# Substitutions in a minibinder against a glyoxalase superfamily enzyme

The target was a glyoxalase superfamily enzyme, possibly 3-demethylubiquinone-9 3-methyltransferase, or one domain of it.

Target sequence: MQKITPFLWFDDNAEEAVAFYRTLFKDSCVDSVMPGSGGKAMGLSFTLEGQSFMALNGGPVYQLTPAFSMYVNCETQEEVDRYWSALGEGGKEQRCGWLVDRFGLSWQIIPKSLSAMLQDSDCVRAARVMQAMMTMGRIDIAALQAAFDGA

Starting binder: RLSPEAREKLAAQIELVKILEAVMESDDDDDEEIKEELEYLKELSESIKTDDEVERYSSLAKKVSLRYIFR

Folding the sequences together gives this model.
């Protein structure tokens, strides 16, 4: 196990959440399960796309917040649309590629080209990308590229 | 006197600030730190006279916008 592992606090639905994430991230597995009572796990360890996590059915005392988020680096508009649609179902779609899924976990669904556009040394181009992005929920790569190019 | 490059840069950054303000108002966003920074940026924009002042304005506008985008 990695020296540092993200640990996620869920109320009582960690197993359902992890099963759901595994439908979206094909390179994934459940690594171990800590048995609990009443037919529910106390917690589990899992891996998504090479990143290890731990999850706890810890009850309602803590809630996941946007202070921690899952940043998904997408190659194509198809990937953006697929993750956005699936993760947003039953949750809350927000601006700039953000959403909260139905389990309370925050996600950023972001095309990999965005970081370079925002950090471009031409601050007019970067400003246009930021202008376009601020009005988006789900990110539209073509619209970002058009803003970047000045079209 | 602003160079043509500085004028174009300033116009883009002023528009960025206006859009951020409008988005936050539309969403009833209550982040007081960002709102205070936006008000300061609006005041600065009224007194900009030099290319150096445009660079300072642009740096601040970008910083506030990135904080919003990734908060």
């Amino acid at each position: 196990m990695q020296k540092i592992t993200p640990f996620l606090w869920f109320d009582d639905n960690a197993e359902e959440a992890v099963a759901f994430y595994r439908t979206l991230f094909k390179d994934s597995c459940v690594d171990s399960v800590m048995p609990g009572s009443g037919g529910k796990a106390m917690g589990l360890s899992f891996t998504l796309e090479g990143q290890s996590f731990m999850a706890l059915n810890g009850g309602p005392v803590y809630q996941l917040t946007p202070a921690f988020s899952m940043y998904v680096n997408c190659e194509t508009q198809e990937e953006v649309d697929r993750y956005w649609s699936a993760l947003g179902e039953g949750g809350k779609e927000q601006r700039c590629g953000w959403l909260v899924d139905r389990f309370g976990l925050s996600w950023q669904i972001i095309p990999k080209s965005l970081s370079a556009m925002l950090q471009d040394s031409d601050c007019v181009r970067a400003a246009r990308v930021m202008q376009a992005m601020m009005t988006m929920g789900r990110i539209d790569i073509a619209a970002l590229q058009a803003a970047f190019d000045g079209a | 006197r602003l160079s043509p490059e500085a004028r174009e840069k300033l116009a883009a950054q002023i528009e960025l600030v206006k859009i951020l303000e409008a988005v936050m108002e539309s969403d009833d966003d209550d982040d007081e730190e960002i709102k205070e920074e936006l008000e300061y940026l609006k005041e600065l924009s009224e007194s900009i006279k030099t290319d150096d002042e445009v660079e300072r304005y642009s740096s601040l506008a970008k910083k506030v916008s990135l904080r919003y985008i990734f908060r």

All structures and effects on binding below were computed predictions, not measurements.

## 1. Isoleucine 19 to threonine

Ile19, in the binder's first helix, lay against target Gln131 and Met134. Against the starting design, threonine was predicted to bind more strongly, and it was carried forward.

Thr19 hydrogen-bonded to Gln131 and still packed against it. The Met134 contact went, as did Gln131's hydrogen bond to the backbone of binder Ala12 and its packing with binder Glu15. Pairing a hydroxyl with the glutamine's amide probably outweighed those losses.

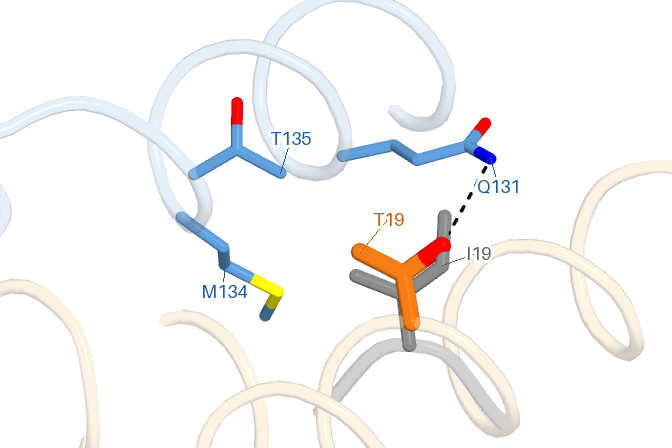
Isoleucine 19 to threonine beside target Gln131, Met134 and Thr135, with the old side chain gray, the new one orange and target residues blue. Each close-up shows one of several predicted models, with close polar atoms joined by dashes; the text follows the consensus of the predictions, so the two can differ.

## 2. Glutamate 8 to proline, lysine 9 to arginine, isoleucine 69 to serine

Binder Glu8 and Lys9 touched target Val124 and Cys123, respectively. Ile69, in the third helix, sat among target Cys96, Met130, Met133 and Met134, its backbone hydrogen-bonded to Trp98. The predicted outcome was a large loss of binding.

The model could not place this mutant reliably. Proline may have disrupted the helix and serine may have left a hydrophobic patch unfilled, but neither was tested alone.

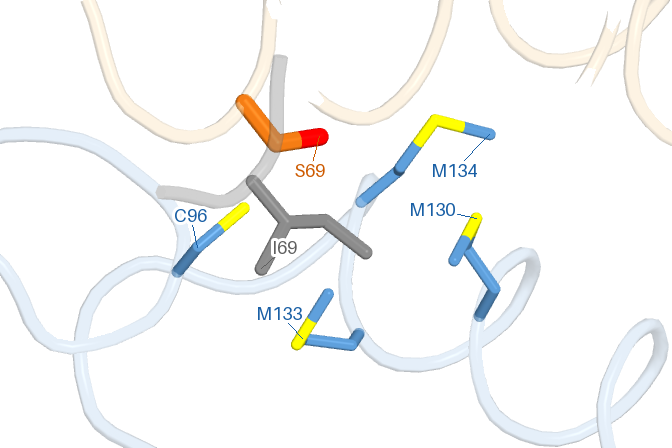
Isoleucine 69 to serine, with target Cys96, Met130, Met133 and Met134.

## 3. Threonine 19 to tryptophan

Binder Thr19 held target Gln131 through packing and a hydrogen bond. With tryptophan there, predicted engagement with the target faded sharply.

No dependable binding arrangement emerged. The indole was probably too large for a position so close to the target helix, and it also displaced the hydroxyl.

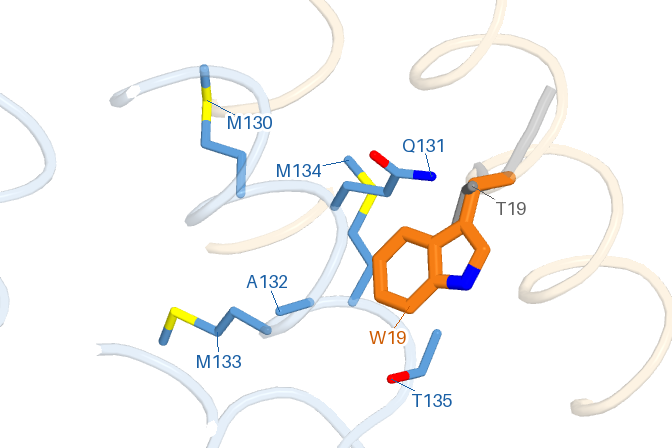
Threonine 19 to tryptophan, overlaid on the earlier pose beside target residues Met130 to Thr135.

## 4. Alanine 12 to tryptophan, glutamate 15 to aspartate, arginine 71 to phenylalanine

Binder Ala12 rested on target Val124, while Glu15 only grazed Gln131 and the terminal Arg71 grazed Trp98. The computed result was much weaker binding.

Yet Trp12 reached target Val124 and Arg128, Asp15 hydrogen-bonded to Gln131, and Phe71 met Pro66, Gln94, Arg95 and Trp98. Target Arg95 gained packing and a backbone hydrogen bond with binder Tyr68, but lost its packing with Val23 and its salt bridge with Asp27. The added bulk may have shifted the binder into a poorer fit, though no single substitution could be blamed.

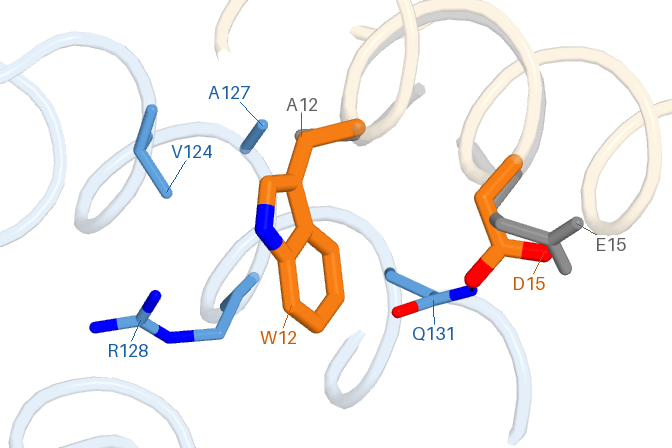
Alanine 12 to tryptophan and glutamate 15 to aspartate, with target Val124, Ala127, Arg128 and Gln131.

## 5. Glutamate 15 to glutamine

Binder Glu15 made only marginal contact with target Gln131. The prediction for glutamine was no real difference, so glutamate stayed.

Gln15 was just as marginal, suggesting that the charge here mattered little.

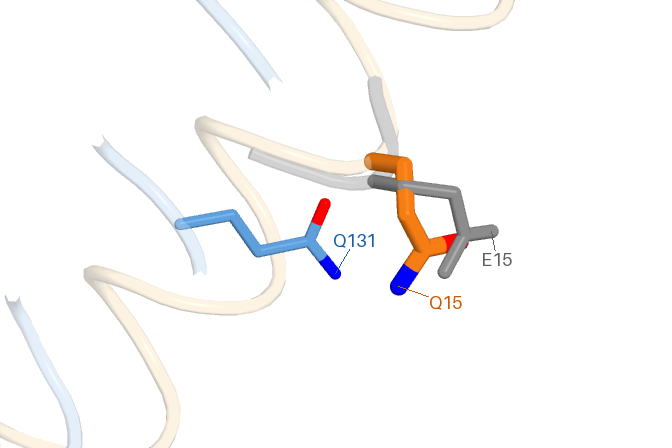
Glutamate 15 to glutamine, next to target Gln131.

## 6. Alanine 12 to tyrosine, lysine 62 to isoleucine, serine 65 to tyrosine

Binder Ala12 touched target Val124. In the third helix, Lys62 leaned on target Met130, and Ser65 brushed Met130 and Met134. Once these substitutions were introduced, the design became a far weaker binder in the model.

Its position on the target was uncertain. Aromatic rings replacing small residues may have crowded the interface, although the lysine substitution could also have contributed.

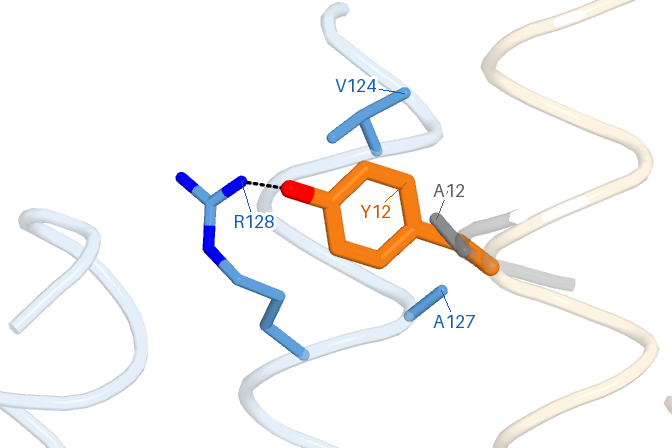
Alanine 12 to tyrosine, with target Val124, Ala127 and Arg128.

## 7. Glutamate 8 to tyrosine

Binder Glu8, early in the first helix, lay against target Val124. Compared with the best design so far, tyrosine was predicted to be equivalent, and it was not kept.

Tyr8 made the same contact, so the ring apparently added nothing useful.

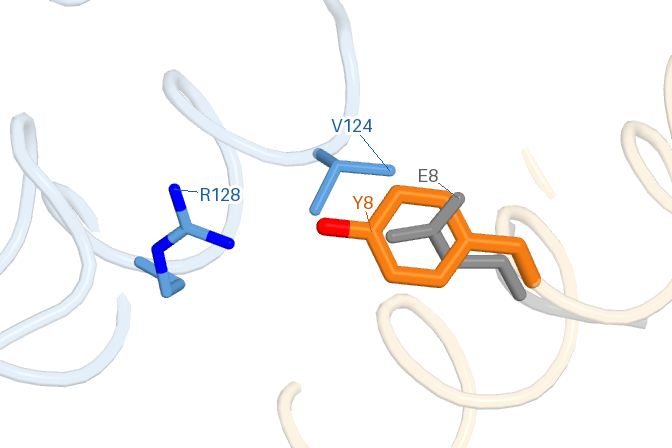
Glutamate 8 to tyrosine, with target Val124 and Arg128.

## 8. Glutamate 8 to arginine

This mutant reversed the charge of binder Glu8, beside target Val124. The predicted outcome was no real change in binding, and glutamate again stayed.

Arg8 also rested on Val124. Since acidic, aromatic and basic side chains all served, this position probably supplied only nonspecific packing.

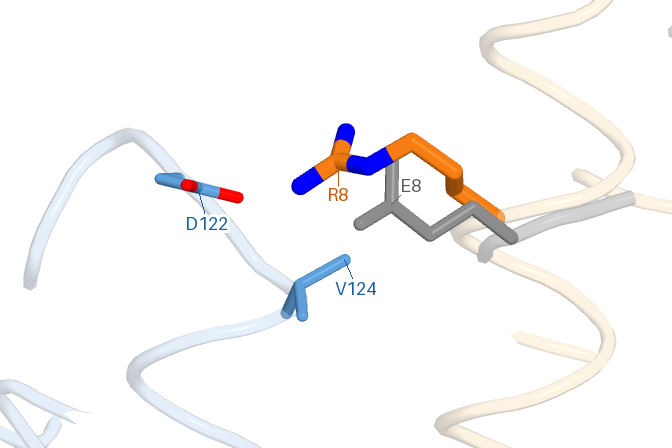
Glutamate 8 to arginine, with target Asp122 and Val124.

## 9. Threonine 19 to serine

This substitution removed a methyl group from binder Thr19, which packed against and hydrogen-bonded to target Gln131. Modelled engagement with the target faded.

Ser19 kept both interactions, so the contacts alone did not explain the drop. Threonine's methyl may have filled space or steadied the hydroxyl. Together with isoleucine and tryptophan, this suggested a need for both polarity and a close fit.

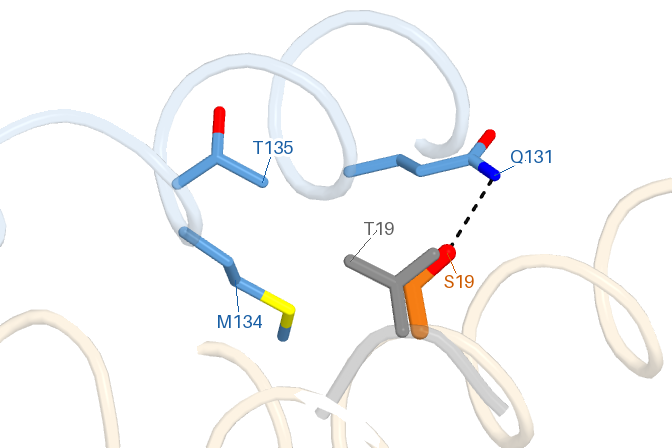
Threonine 19 to serine, with target Gln131, Met134 and Thr135.

## 10. Glutamate 8 to leucine, alanine 12 to asparagine, phenylalanine 70 to tyrosine

Binder Glu8 and Ala12 both touched target Val124, and Phe70, in the third helix, touched Leu118. Binding was computed to be much weaker.

Leu8 had no consistent partner. Asn12 kept the Val124 contact and hydrogen-bonded to its backbone, while Tyr70 stayed on Leu118. Binder Ile69, however, lost target Cys96. The extra hydroxyl or the larger residue at 12 may have disturbed the fit, but the cause remained unresolved.

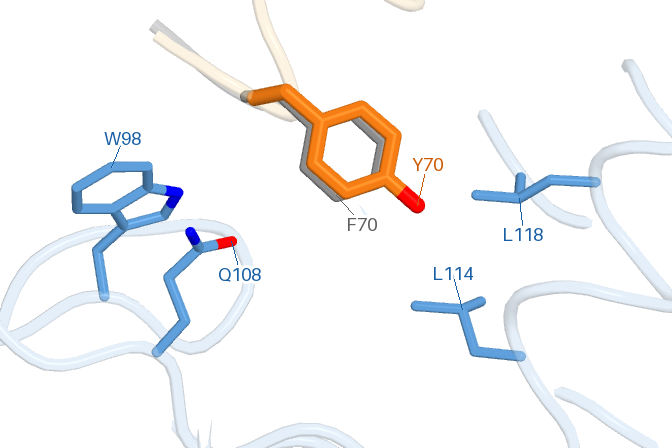
Phenylalanine 70 to tyrosine, with target Trp98, Gln108, Leu114 and Leu118.

## 11. Glutamine 13 to histidine

In the best design so far, Gln13 in the binder's first helix only skimmed target Cys123 and Ala127. The predicted call on histidine was better binding, and it was carried forward.

His13 settled against both residues. Its flat, rigid ring probably covered these small side chains better than a flexible glutamine did.

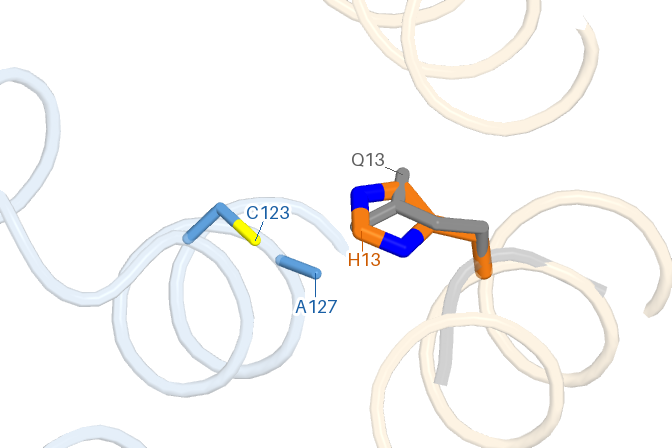
Glutamine 13 to histidine, with target Cys123 and Ala127.

## 12. Arginine 1 to glycine, glutamate 15 to serine, serine 26 to glutamate

Binder Arg1 had no lasting contact with the target. Along the first helix, Glu15 and Ser26 hardly reached target Gln131 and Arg95, respectively. With these substitutions, the design became a tighter predicted binder, and all three were kept.

Gly1 stayed out of contact, Ser15 hydrogen-bonded to Gln131, and Glu26 joined binder Asp27 in salt-bridging Arg95. Either new interaction could have helped, but none of the substitutions was tested separately.

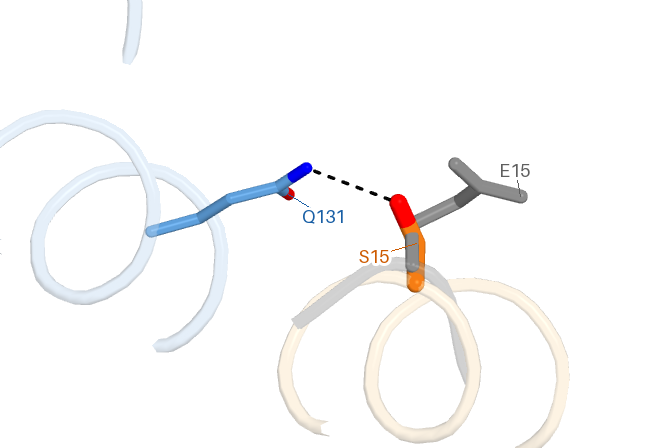
Glutamate 15 to serine, next to target Gln131.

## 13. Phenylalanine 70 to leucine

Binder Phe70 packed against target Leu118. Relative to the best design so far, leucine gave weaker predicted binding.

Leu70 lost that contact and only brushed target Trp98. It stayed hydrophobic but probably lacked the ring's reach.

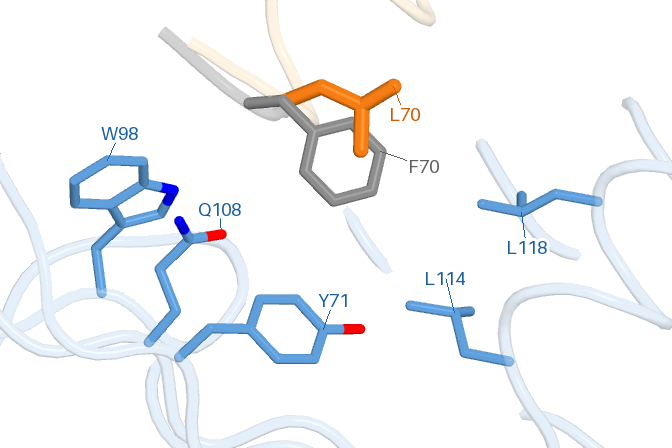
Phenylalanine 70 to leucine, with target Tyr71, Trp98, Gln108, Leu114 and Leu118.

## 14. Valine 23 to threonine

Val23, in the binder's first helix, nestled against target Arg95 and Thr135. The computed outcome of threonine was a loss of binding.

Thr23 kept Arg95 but lost Thr135. The exchange of methyl for hydroxyl that resembled the change at 19 brought no hydrogen bond to the target here, and probably just gave up nonpolar packing.

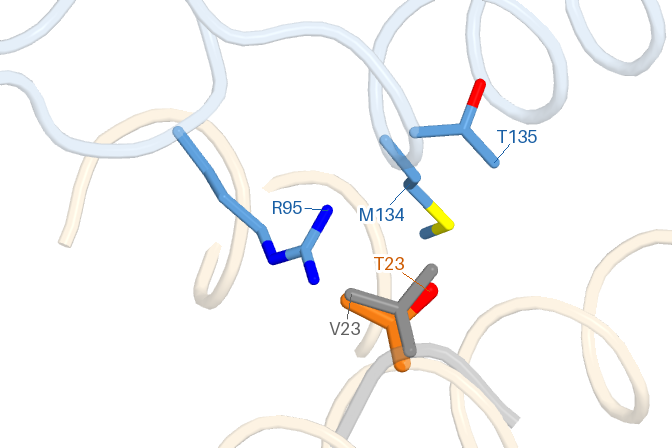
Valine 23 to threonine, with target Arg95, Met134 and Thr135.

## 15. Valine 23 to tyrosine, leucine 66 to valine, isoleucine 69 to phenylalanine

Binder Val23 touched target Arg95 and Thr135, and Leu66 touched Met130. Ile69 filled the patch formed by target Cys96, Met130, Met133 and Met134. This mutant's predicted engagement fell steeply.

The model found no convincing placement. The rings may have overfilled their sites, while valine is shorter than leucine and less suited to a helix. Their effects could not be separated.

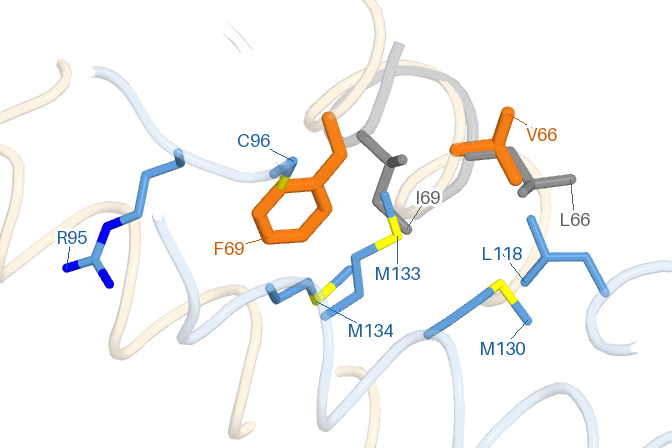
Isoleucine 69 to phenylalanine and leucine 66 to valine, overlaid on the earlier pose with target Cys96, Met130, Met133 and Met134.

## 16. Leucine 16 to phenylalanine, leucine 66 to valine, tyrosine 68 to tryptophan

Binder Leu16 sat among target Ala127, Met130, Gln131 and Met134. Leu66 touched target Met130, and Tyr68 lay on Cys96 and Met134. Computed binding was far weaker.

Again the complex was poorly defined. Larger side chains at 16 and 68 may have clashed, though the substitution at 66, shared with the previous mutant, was also a suspect.

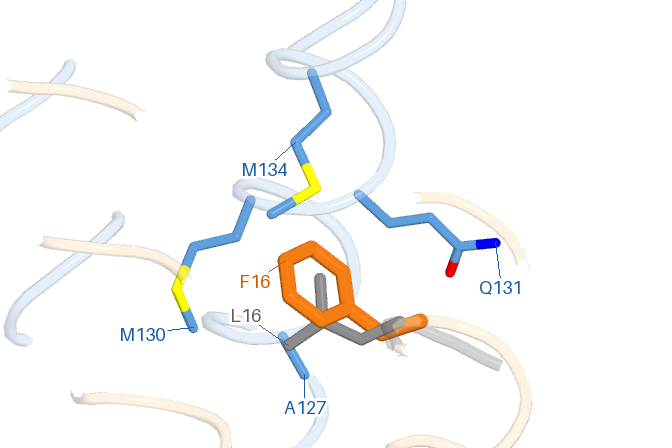
Leucine 16 to phenylalanine, overlaid on the earlier pose with target Ala127, Met130, Gln131 and Met134.

## What the predictions favored

Mutant 12 was the best overall, with a confidently modelled interface and much stronger predicted binding than the start. It carried arginine 1 to glycine, glutamine 13 to histidine, glutamate 15 to serine, isoleucine 19 to threonine and serine 26 to glutamate.

Final binder: GLSPEAREKLAAHISLVKTLEAVMEEDDDDDEEIKEELEYLKELSESIKTDDEVERYSSLAKKVSLRYIFR

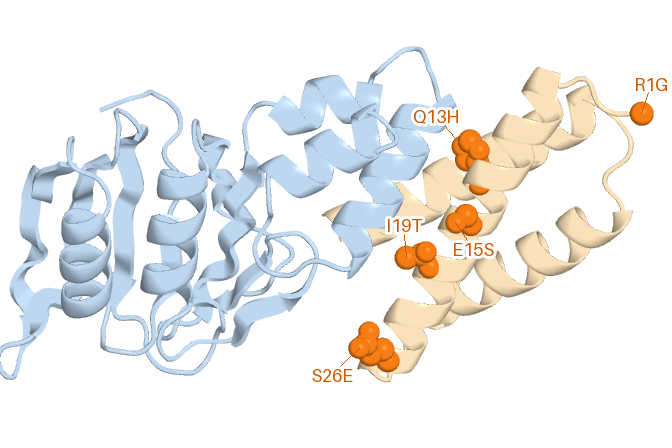
The final complex, with the target pale blue, the binder pale orange and side chains that differed from the start as orange spheres.

The modelled interface centered on target Met130 and Met134, covered by binder Leu16, Leu20, Leu66, Tyr68, Ile69 and the aliphatic stem of Lys62. Single substitutions supported histidine at binder position 13 over target Cys123 and Ala127, threonine at 19 against Gln131, nonpolar valine at 23, and phenylalanine at 70 reaching Leu118. Serine at 15 and glutamate at 26, beside Asp27, suited target Gln131 and Arg95, though only as part of a group. Position 8 tolerated varied side chains.

The predictions argued against tryptophan or serine at binder position 19, threonine at 23 and leucine at 70. Every mutant that enlarged Ala12 or replaced Leu16, Leu66, Tyr68 or Ile69 also fared much worse, although always with other substitutions present. Overall, they favored preserving the hydrophobic core, avoiding extra bulk there, and placing closely fitting polar partners around it.